Side-chain preferences of a minibinder for a Streptomyces YbjN domain

The YbjN domain-containing protein of an unclassified Streptomyces poses a problem of mixed chemistry: hydrophobic patches on its sheet and helices lie among charged and polar groups, and a binder must cover the former while accommodating the latter. Nothing described here has been made or assayed; all structures and binding effects are predictions.

Target sequence: MATFSDTWRQLLHDYAREKDYRYQVSGDTRLLQFSVDNPGRDSVTLLVADIGEMVHFSMTDSGFIPKDKVPLAVAAVNQYNQEHLLPKAYVYENDSGQSDLHGGWTLPGVLEVTPAQFSEIMDWALSVCLELFDWLHEHYGL

Starting 68-residue minibinder: ESIVRSARGREYRLRNPDLDPDDVLPSPELLDENVFVLNPDSTSPQSKFLRRLARDFYRRYRGDFRDR

Computed backbone of the complex, before any changes:
Amino acid sequence: MATFSDTWRQLLHDYAREKDYRYQVSGDTRLLQFSVDNPGRDSVTLLVADIGEMVHFSMTDSGFIPKDKVPLAVAAVNQYNQEHLLPKAYVYENDSGQSDLHGGWTLPGVLEVTPAQFSEIMDWALSVCLELFDWLHEHYGL
Amino acid sequence: ESIVRSARGREYRLRNPDLDPDDVLPSPELLDENVFVLNPDSTSPQSKFLRRLARDFYRRYRGDFRDR
């Protein structure tokens, strides 16, 4: 019996092949880059990694939040989370003090996921994360 | 070009860009023309950003998940 922890890399590979997407690998993380026509940004990056018993998806912007806008971004994602169930909207500050915007999604590794279910999950996760970024731009200029 | 549609009916166009050959290496394990490894020696700002992003992504959840 194959679980999502064992199959997610192949499922992602098959999804990318079906969509004719190129993706990059860096250690345990896979990255898909997209250019987008949304106001406020030209590109996004989707990261997918096994984080110990779970597979996490996160879409982020093409760069870091300007330092003077970080408090605004924190308030914005908090408001989004109060008004929406998904995705997990957050600002992440790295070890160098740089912050970026994320929409995150996590699935338990113990699931059994079919290729068809995986494709639906991916398309849905992309759409909800893009909707988050669209909302942030529309309401906060982010 | 792909289109994804939100529950609210908004459509988002997604294009998967061509990769800068200096930023990536072929993936020896998958032997697929669409799969690449981030080039650890690239000095381009985009490549540095992506490598930093991947490292931060892994480090972030390693401690958070396993320390609970």
């Amino acid at each position: 019996m194959a679980t999502f922890s064992d199959t997610w890399r192949q499922l992602l590979h098959d999804y990318a092949r079906e969509k004719d997407y190129r993706y990059q690998v860096s250690g345990d993380t896979r990255l898909l880059q997209f250019s987008v026509d949304n106001p406020g940004r030209d590109s996004v990056t989707l990261l997918v990694a096994d984080i110990g018993e779970m597979v996490h998806f996160s879409m982020t912007d093409s760069g870091f939040i300007p330092k003077d806008k970080v408090p605004l971004a924190v308030a914005a994602v908090n408001q989004y989370n109060q008004e929406h169930l998904l995705p997990k909207a957050y600002v992440y500050e790295n070890d160098s003090g740089q912050s970026d915007l994320h929409g995150g999604w996590t699935l338990p590794g113990v699931l059994e996921v079919t290729p068809a279910q995986f494709s639906e999950i991916m398309d849905w996760a992309l759409s909800v994360c893009l909707e988050l970024f669209d909302w942030l731009h529309e309401h906060y200029g982010l | 070009e792909s289109i994804v549609r939100s529950a609210r009916g908004r459509e988002y166009r997604l294009r998967n860009p061509d990769l800068d050959p200096d930023d990536v290496l072929p993936s020896p394990e998958l032997l697929d023309e669409n799969v690449f490894v981030l080039n650890p020696d690239s000095t381009s700002p985009q490549s540095k950003f992506l490598r930093r992003l991947a490292r931060d992504f892994y480090r972030r959840y390693r401690g958070d998940f396993r320390d609970r």

Each mutant is built on, and compared with, the template, the best design up to that point. Mutated residues belong to the binder, and the partners they contact belong to the target.

1. D32Y/L53V alters loop residue Asp32, which bonds to target His13 and Arg17, and helical Leu53, which rests on Thr45, Leu47 and Thr60. Set against the template, its predicted binding is far inferior. The mutant cannot be placed reliably on the target; losing a salt bridge or shortening a hydrophobic side chain could be responsible.

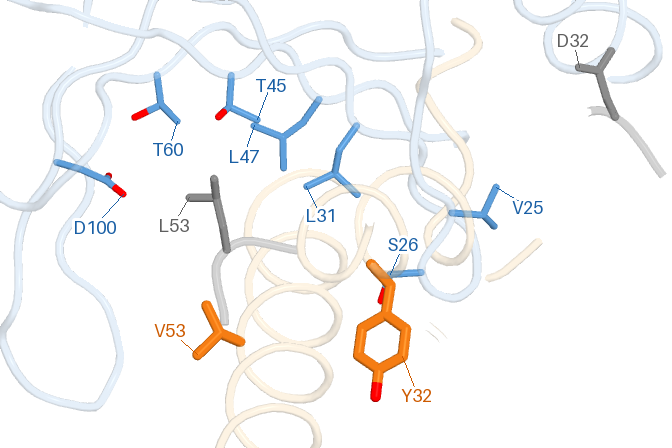
D32Y/L53V overlaid on the template's pose near target Thr45, Leu47 and Thr60, with old side chains gray, new ones orange and target residues blue. The close-ups each come from a single predicted structure, whose polar contacts are dashed; only those that persist from model to model count as bonds in the text.

2. P17E/L50F replaces loop residue Pro17, which contacts target Arg22, Gln33 and Phe34, and helical Leu50, which lies against Leu31 and Gln33. So edited, the binder is expected to bind less strongly. Glu17 trades a backbone hydrogen bond with Arg22 for one with Gln33, while Phe50 loses Leu31. Lost loop rigidity or poorer hydrophobic fit may contribute.

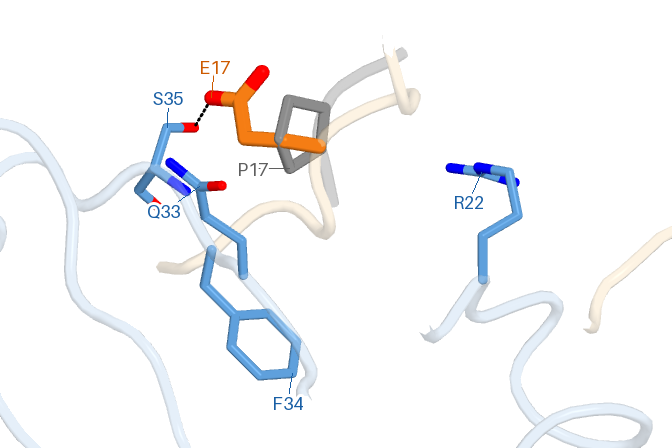
P17E beside target Arg22, Gln33, Phe34 and Ser35.

3. R52Q changes a helical arginine that hydrogen-bonds to target Ser96. The mutant matches the template in predicted binding. Gln52 finds no lasting partner, so the bond appears dispensable.

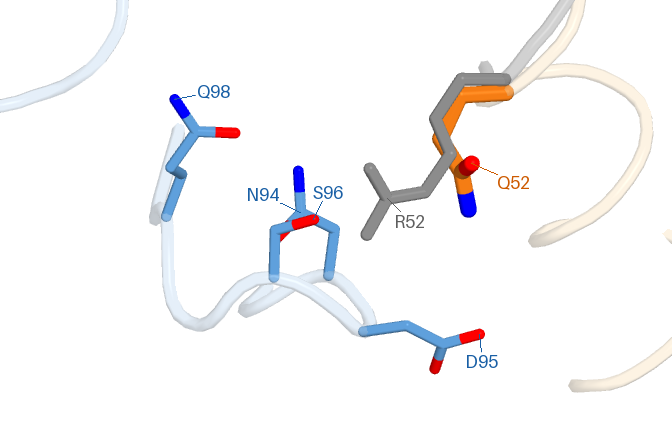
R52Q near target Asn94, Asp95 and Ser96.

4. Consider Y12F/L50R/Y61F. Strand residue Tyr12 hydrogen-bonds to target Asp134, and in the helix Leu50 touches Leu31 and Gln33 while Tyr61 bonds to Tyr90. The mutations leave computed binding essentially unchanged. Both phenylalanines lose the hydrogen bonds but retain packing, Phe12 against Leu130 and Phe61 against Ile51 and His56. The rings may matter more than the hydroxyls, although a new bond from Arg50 to Gln33 could be compensating.

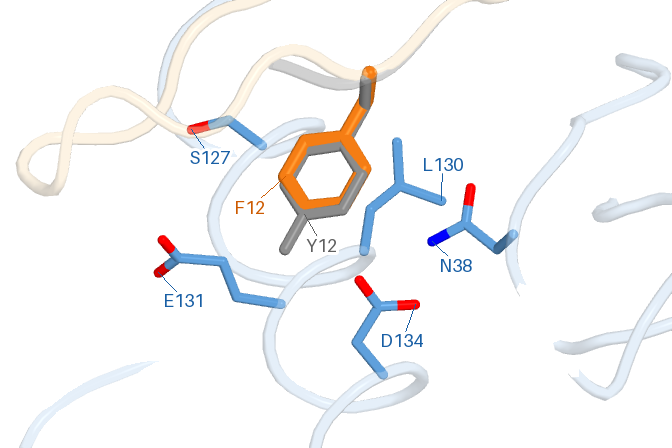
Y12F among target Asn38, Leu130, Glu131 and Asp134.

5. L19R/F65H changes two loop residues: Leu19, against target Arg22 and Gln24, and Phe65, against Gly52, Glu53 and Met54. Its modelled binding is inferior to the template's. No dependable binding geometry emerges. Repulsion between Arg19 and target Arg22 is plausible, as is poorer packing by the polar histidine.

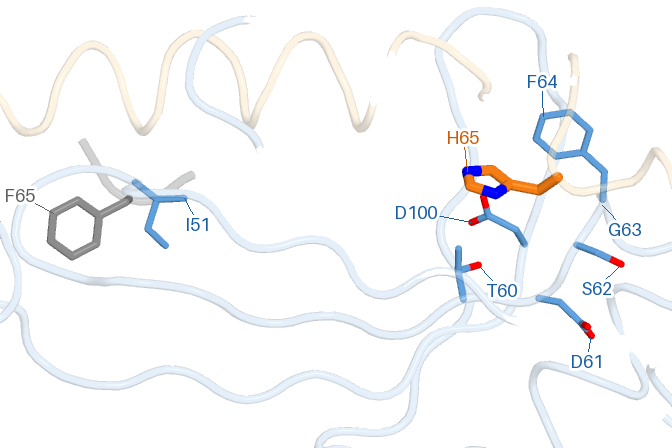
F65H overlaid on the template's pose, with target Ile51, Thr60 and Phe64.

6. R60F replaces a helical arginine that hydrogen-bonds to target Tyr90 and lies against Tyr92. With this mutation, the binder is predicted to bind more strongly. Phe60 gives up the hydrogen bond and keeps Tyr92, suggesting that this aromatic patch prefers a ring to a flexible, charged chain. R60F enters the template.

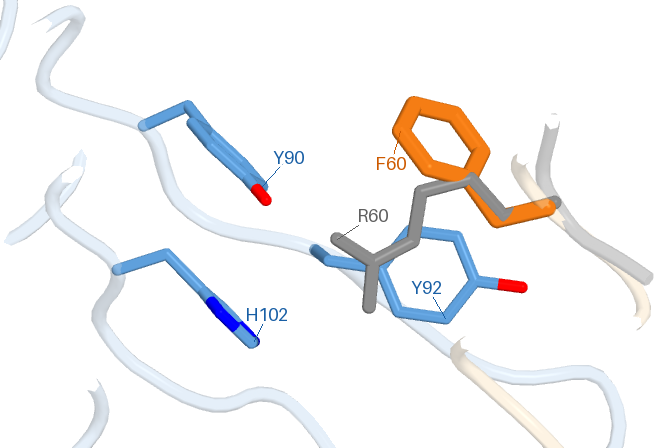
R60F beside target Tyr90, Tyr92 and His102.

7. S6K/N16T/Y61Q affects strand residue Ser6, bonded to target Glu131; loop residue Asn16, against Tyr21 and Arg22; and Tyr61, bonded to His56 and Tyr90. The mutant underperforms the template in the prediction. Lys6 forms no salt bridge with Glu131, and Gln61 loses the ring and its hydrogen bonds. Thr16 keeps its partners, but the binder's neighboring Pro17 leaves Gln33 and Phe34. Any of these losses could matter.

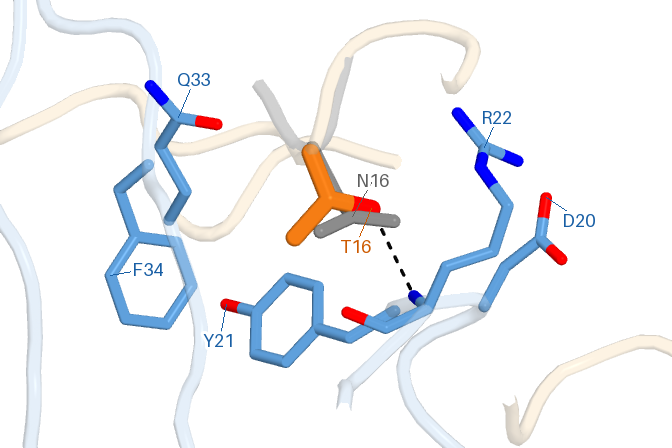
N16T near target Tyr21, Arg22 and Phe34.

8. Consider Q46N/A54V, in the helix, where Gln46 only grazes target Gln33 and Ala54 touches Leu31. The pair improves predicted binding. Asn46 hydrogen-bonds to Gln33, Val54 covers Ser26 as well as Leu31, and the binder's Arg52 gains a salt bridge to target Asp100. A closer fit of helix to sheet is likely, though neither mutation can be credited alone. Both are carried forward.

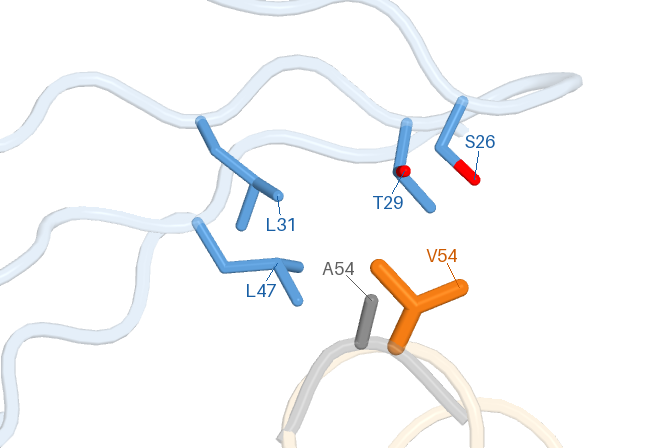
A54V against target Ser26, Thr29, Leu31 and Leu47.

9. V35A/L53K/F60W changes loop residue Val35, on target Tyr23; Leu53, on Thr45 and Thr60; and Phe60, on Tyr92. Its computed binding is indistinguishable from the template's. Ala35 keeps Tyr23, and Trp60 adds His56. Lys53 bonds to Thr60 and takes over the Asp100 salt bridge from the binder's Arg52, so gains and losses may cancel.

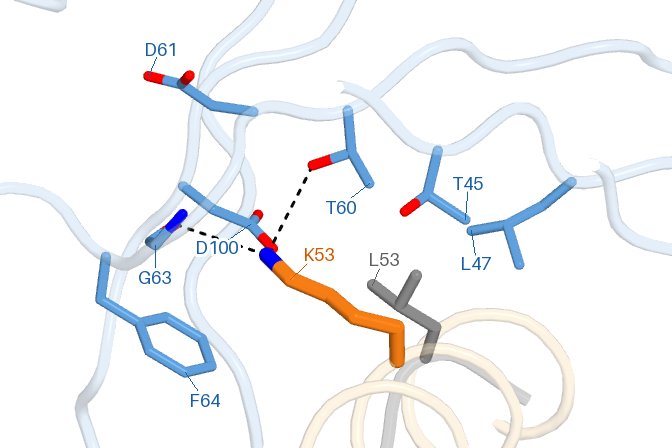
L53K near target Thr60, Gly63 and Asp100.

10. L19Q/F57A/D64K alters Leu19, against target Arg22; helical Phe57, which spans Thr29, Leu47, Ala49, Ile51 and His56; and loop residue Asp64, which has no stable partner. The edited binder is expected to bind about as strongly. Gln19 stays against Arg22 and Lys64 remains free, while Ala57 retains only Leu47. The contacts do not explain why losing the ring costs so little.

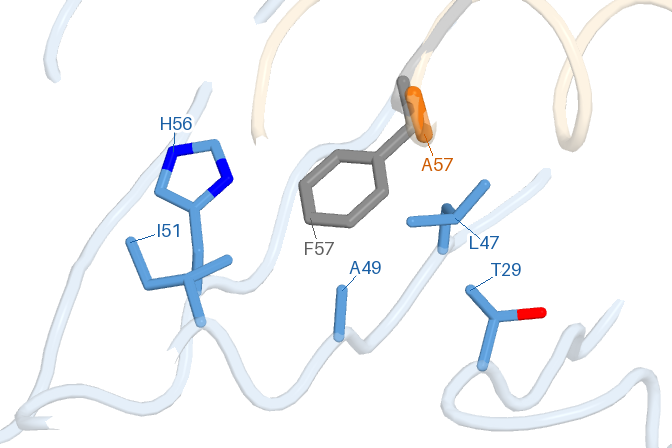
F57A over target Leu47, Ala49, Ile51 and His56.

11. Y12R/N16H/R59M replaces Tyr12, against target Asn38, Leu130, Glu131 and Asp134; Asn16, bonded to the backbone of Asp20 and Arg22; and helical Arg59, paired with Asp95. The mutant falls far below the template in predicted binding. Arg12 forms a salt bridge with Asp134 but covers less surface, His16 loses the backbone bonds, and Met59 cannot pair with Asp95. These losses probably accumulate.

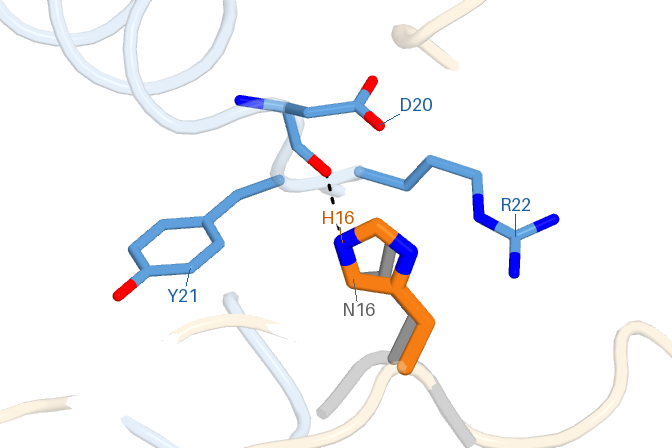
N16H beside target Asp20, Tyr21 and Arg22.

12. Consider S6E/N46R/L50K. Ser6 bonds to target Glu131, Asn46 bonds to Gln33, and Leu50 sits loosely nearby. The combination greatly weakens modelled binding. Lys50 bonds to Gln24 and Gln33, but Arg46 has no persistent partner and Glu6 brings a negative charge close to Glu131. That repulsion and the loss of Asn46's bond are plausible causes.

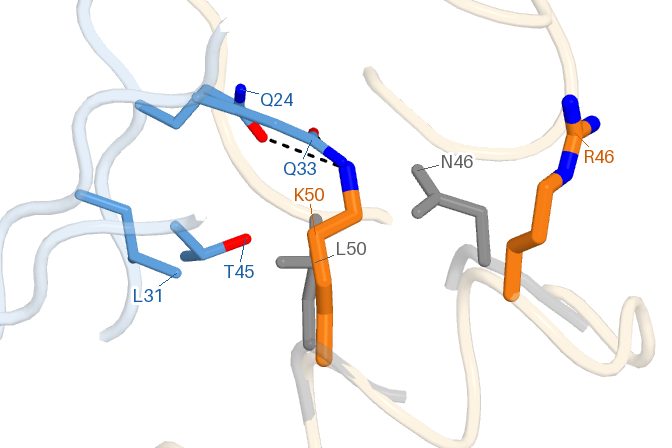
N46R/L50K near target Gln24, Leu31, Gln33 and Thr45.

13. F57L changes only the ring that spans the target sheet from Thr29 to His56. Against the template, its predicted binding is inferior. Leu57 retains only Leu47, which suggests that the ring's broad coverage is useful. Yet alanine loses the same contacts in mutant 10 without a net penalty, so either the accompanying mutations compensate there or coverage is not the whole explanation.

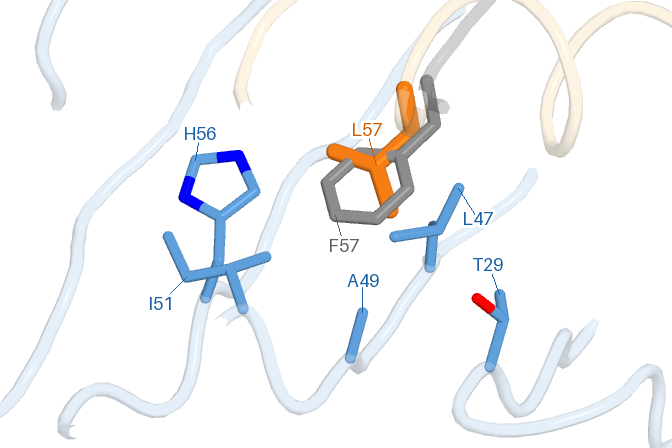
F57L over target Leu47, Ala49, Ile51 and His56.

14. N34Q/F49D/R59L alters loop residue Asn34, bonded to target Asp20 and Tyr23; helical Phe49, against Ser62; and Arg59, paired with Asp95. So changed, the binder is expected to bind far less strongly. Its position on the target becomes uncertain. As in mutant 11, Arg59 is removed, but replacing a ring with a carboxylate or lengthening Asn34 could equally be responsible.

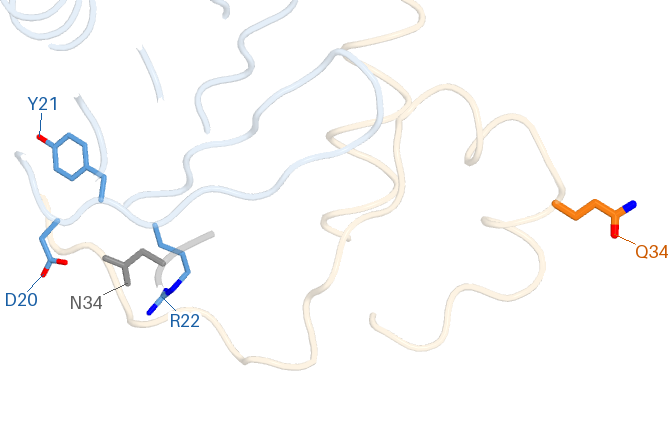
N34Q overlaid on the template's pose near target Asp20, Tyr21 and Arg22.

15. L19H replaces only the leucine lying against target Arg22. The mutant greatly underperforms the template in computed binding. His19 scarcely reaches Arg22, and the binder shifts on the target. Since glutamine is tolerated in mutant 10, polarity alone is an unlikely cause; the rigid ring may fit poorly where a flexible, neutral chain can adapt.

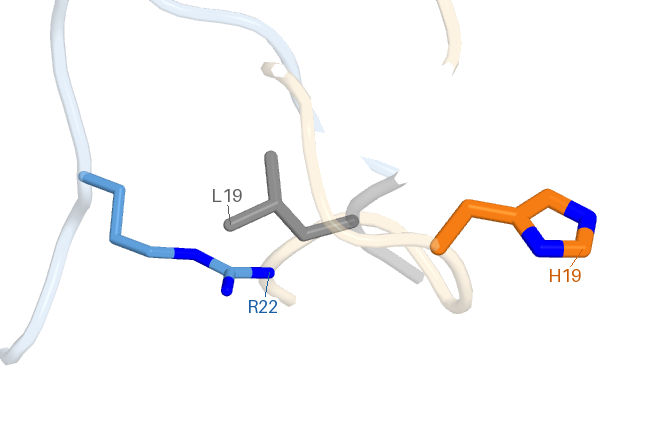
L19H beside target Arg22.

16. Consider V4L/R8S/V35P. Strand residue Val4 lies on target Asp123, Leu126 and Ser127, loop residue Arg8 contacts His84 and Glu131, and Val35 touches Tyr23. Together the mutations strengthen predicted binding. Leu4 keeps the same partners, Ser8 hydrogen-bonds to Glu131, and Pro35 adds Val25. Fuller packing and a stiffer loop may both help, although their shares are unresolved. All three enter the template.

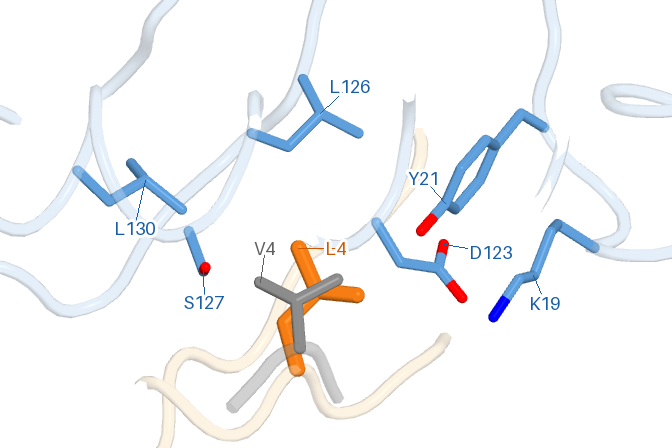
V4L among target Tyr21, Asp123, Leu126 and Ser127.

17. N46H/D56N changes Asn46, bonded to target Gln33, and helical Asp56, which touches Tyr92 and bonds to Asn94 close to the like-charged Asp95. Its modelled binding is far inferior to the template's. The binder shifts, His46 meets Met54 instead of Gln33, and Asn56 keeps only glancing contacts. Any relief of repulsion appears to be outweighed by the lost hydrogen bonds.

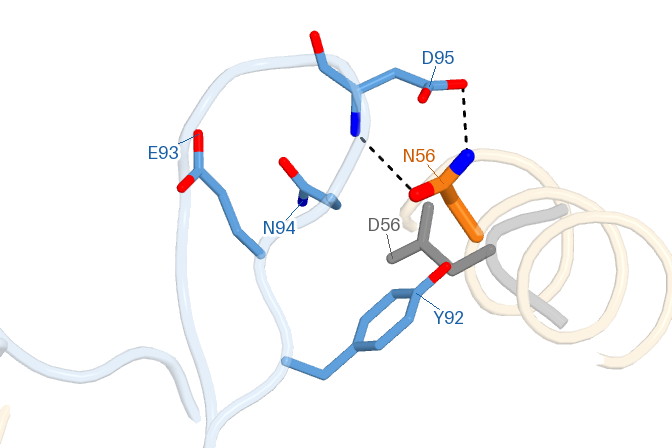
D56N near target Tyr92, Asn94 and Asp95.

The best design overall is mutant 16, which carries V4L/R8S/V35P/Q46N/A54V/R60F. It has a confidently modelled interface and is predicted to bind far better than the starting design.

Final sequence: ESILRSASGREYRLRNPDLDPDDVLPSPELLDENPFVLNPDSTSPNSKFLRRLVRDFYRFYRGDFRDR

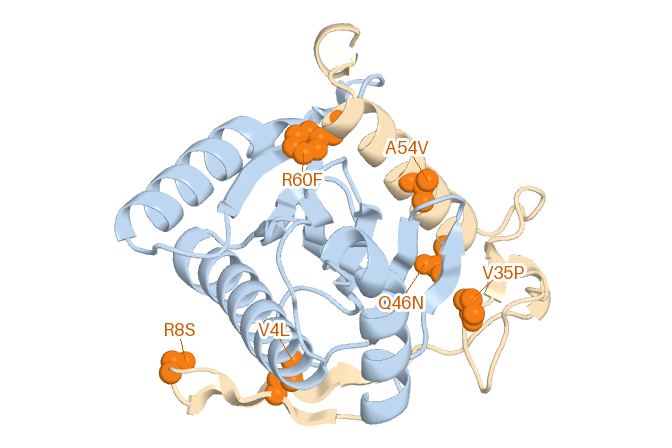
The final complex, with the target pale blue, the binder pale orange and side chains that differ from the start as orange spheres.

The predictions favor a binder whose helix presents hydrophobic groups to the target sheet: an aromatic ring at position 60 for target Tyr92, phenylalanine rather than leucine at 57, a ring at 61 for Ile51 and His56, and valine at 54 alongside asparagine at 46 for Gln33. Against the target helix they favor leucine at 4, a ring at 12 over Leu130, and serines at 6 and 8 facing Glu131. At the sheet's edge, binder Phe36 and Leu38 pair by backbone with target Val25, supported by proline at 35, while position 19 needs a flexible, neutral side chain against Arg22.

The binder's Asn16, Asp32, Asp56 and Arg59 are best retained, although the evidence for them, as for most positions, comes from combined mutations. The clearest substitution to avoid is histidine at 19; charged residues at 6 and bulky ones at 46 also occur only in mutants predicted to bind less well.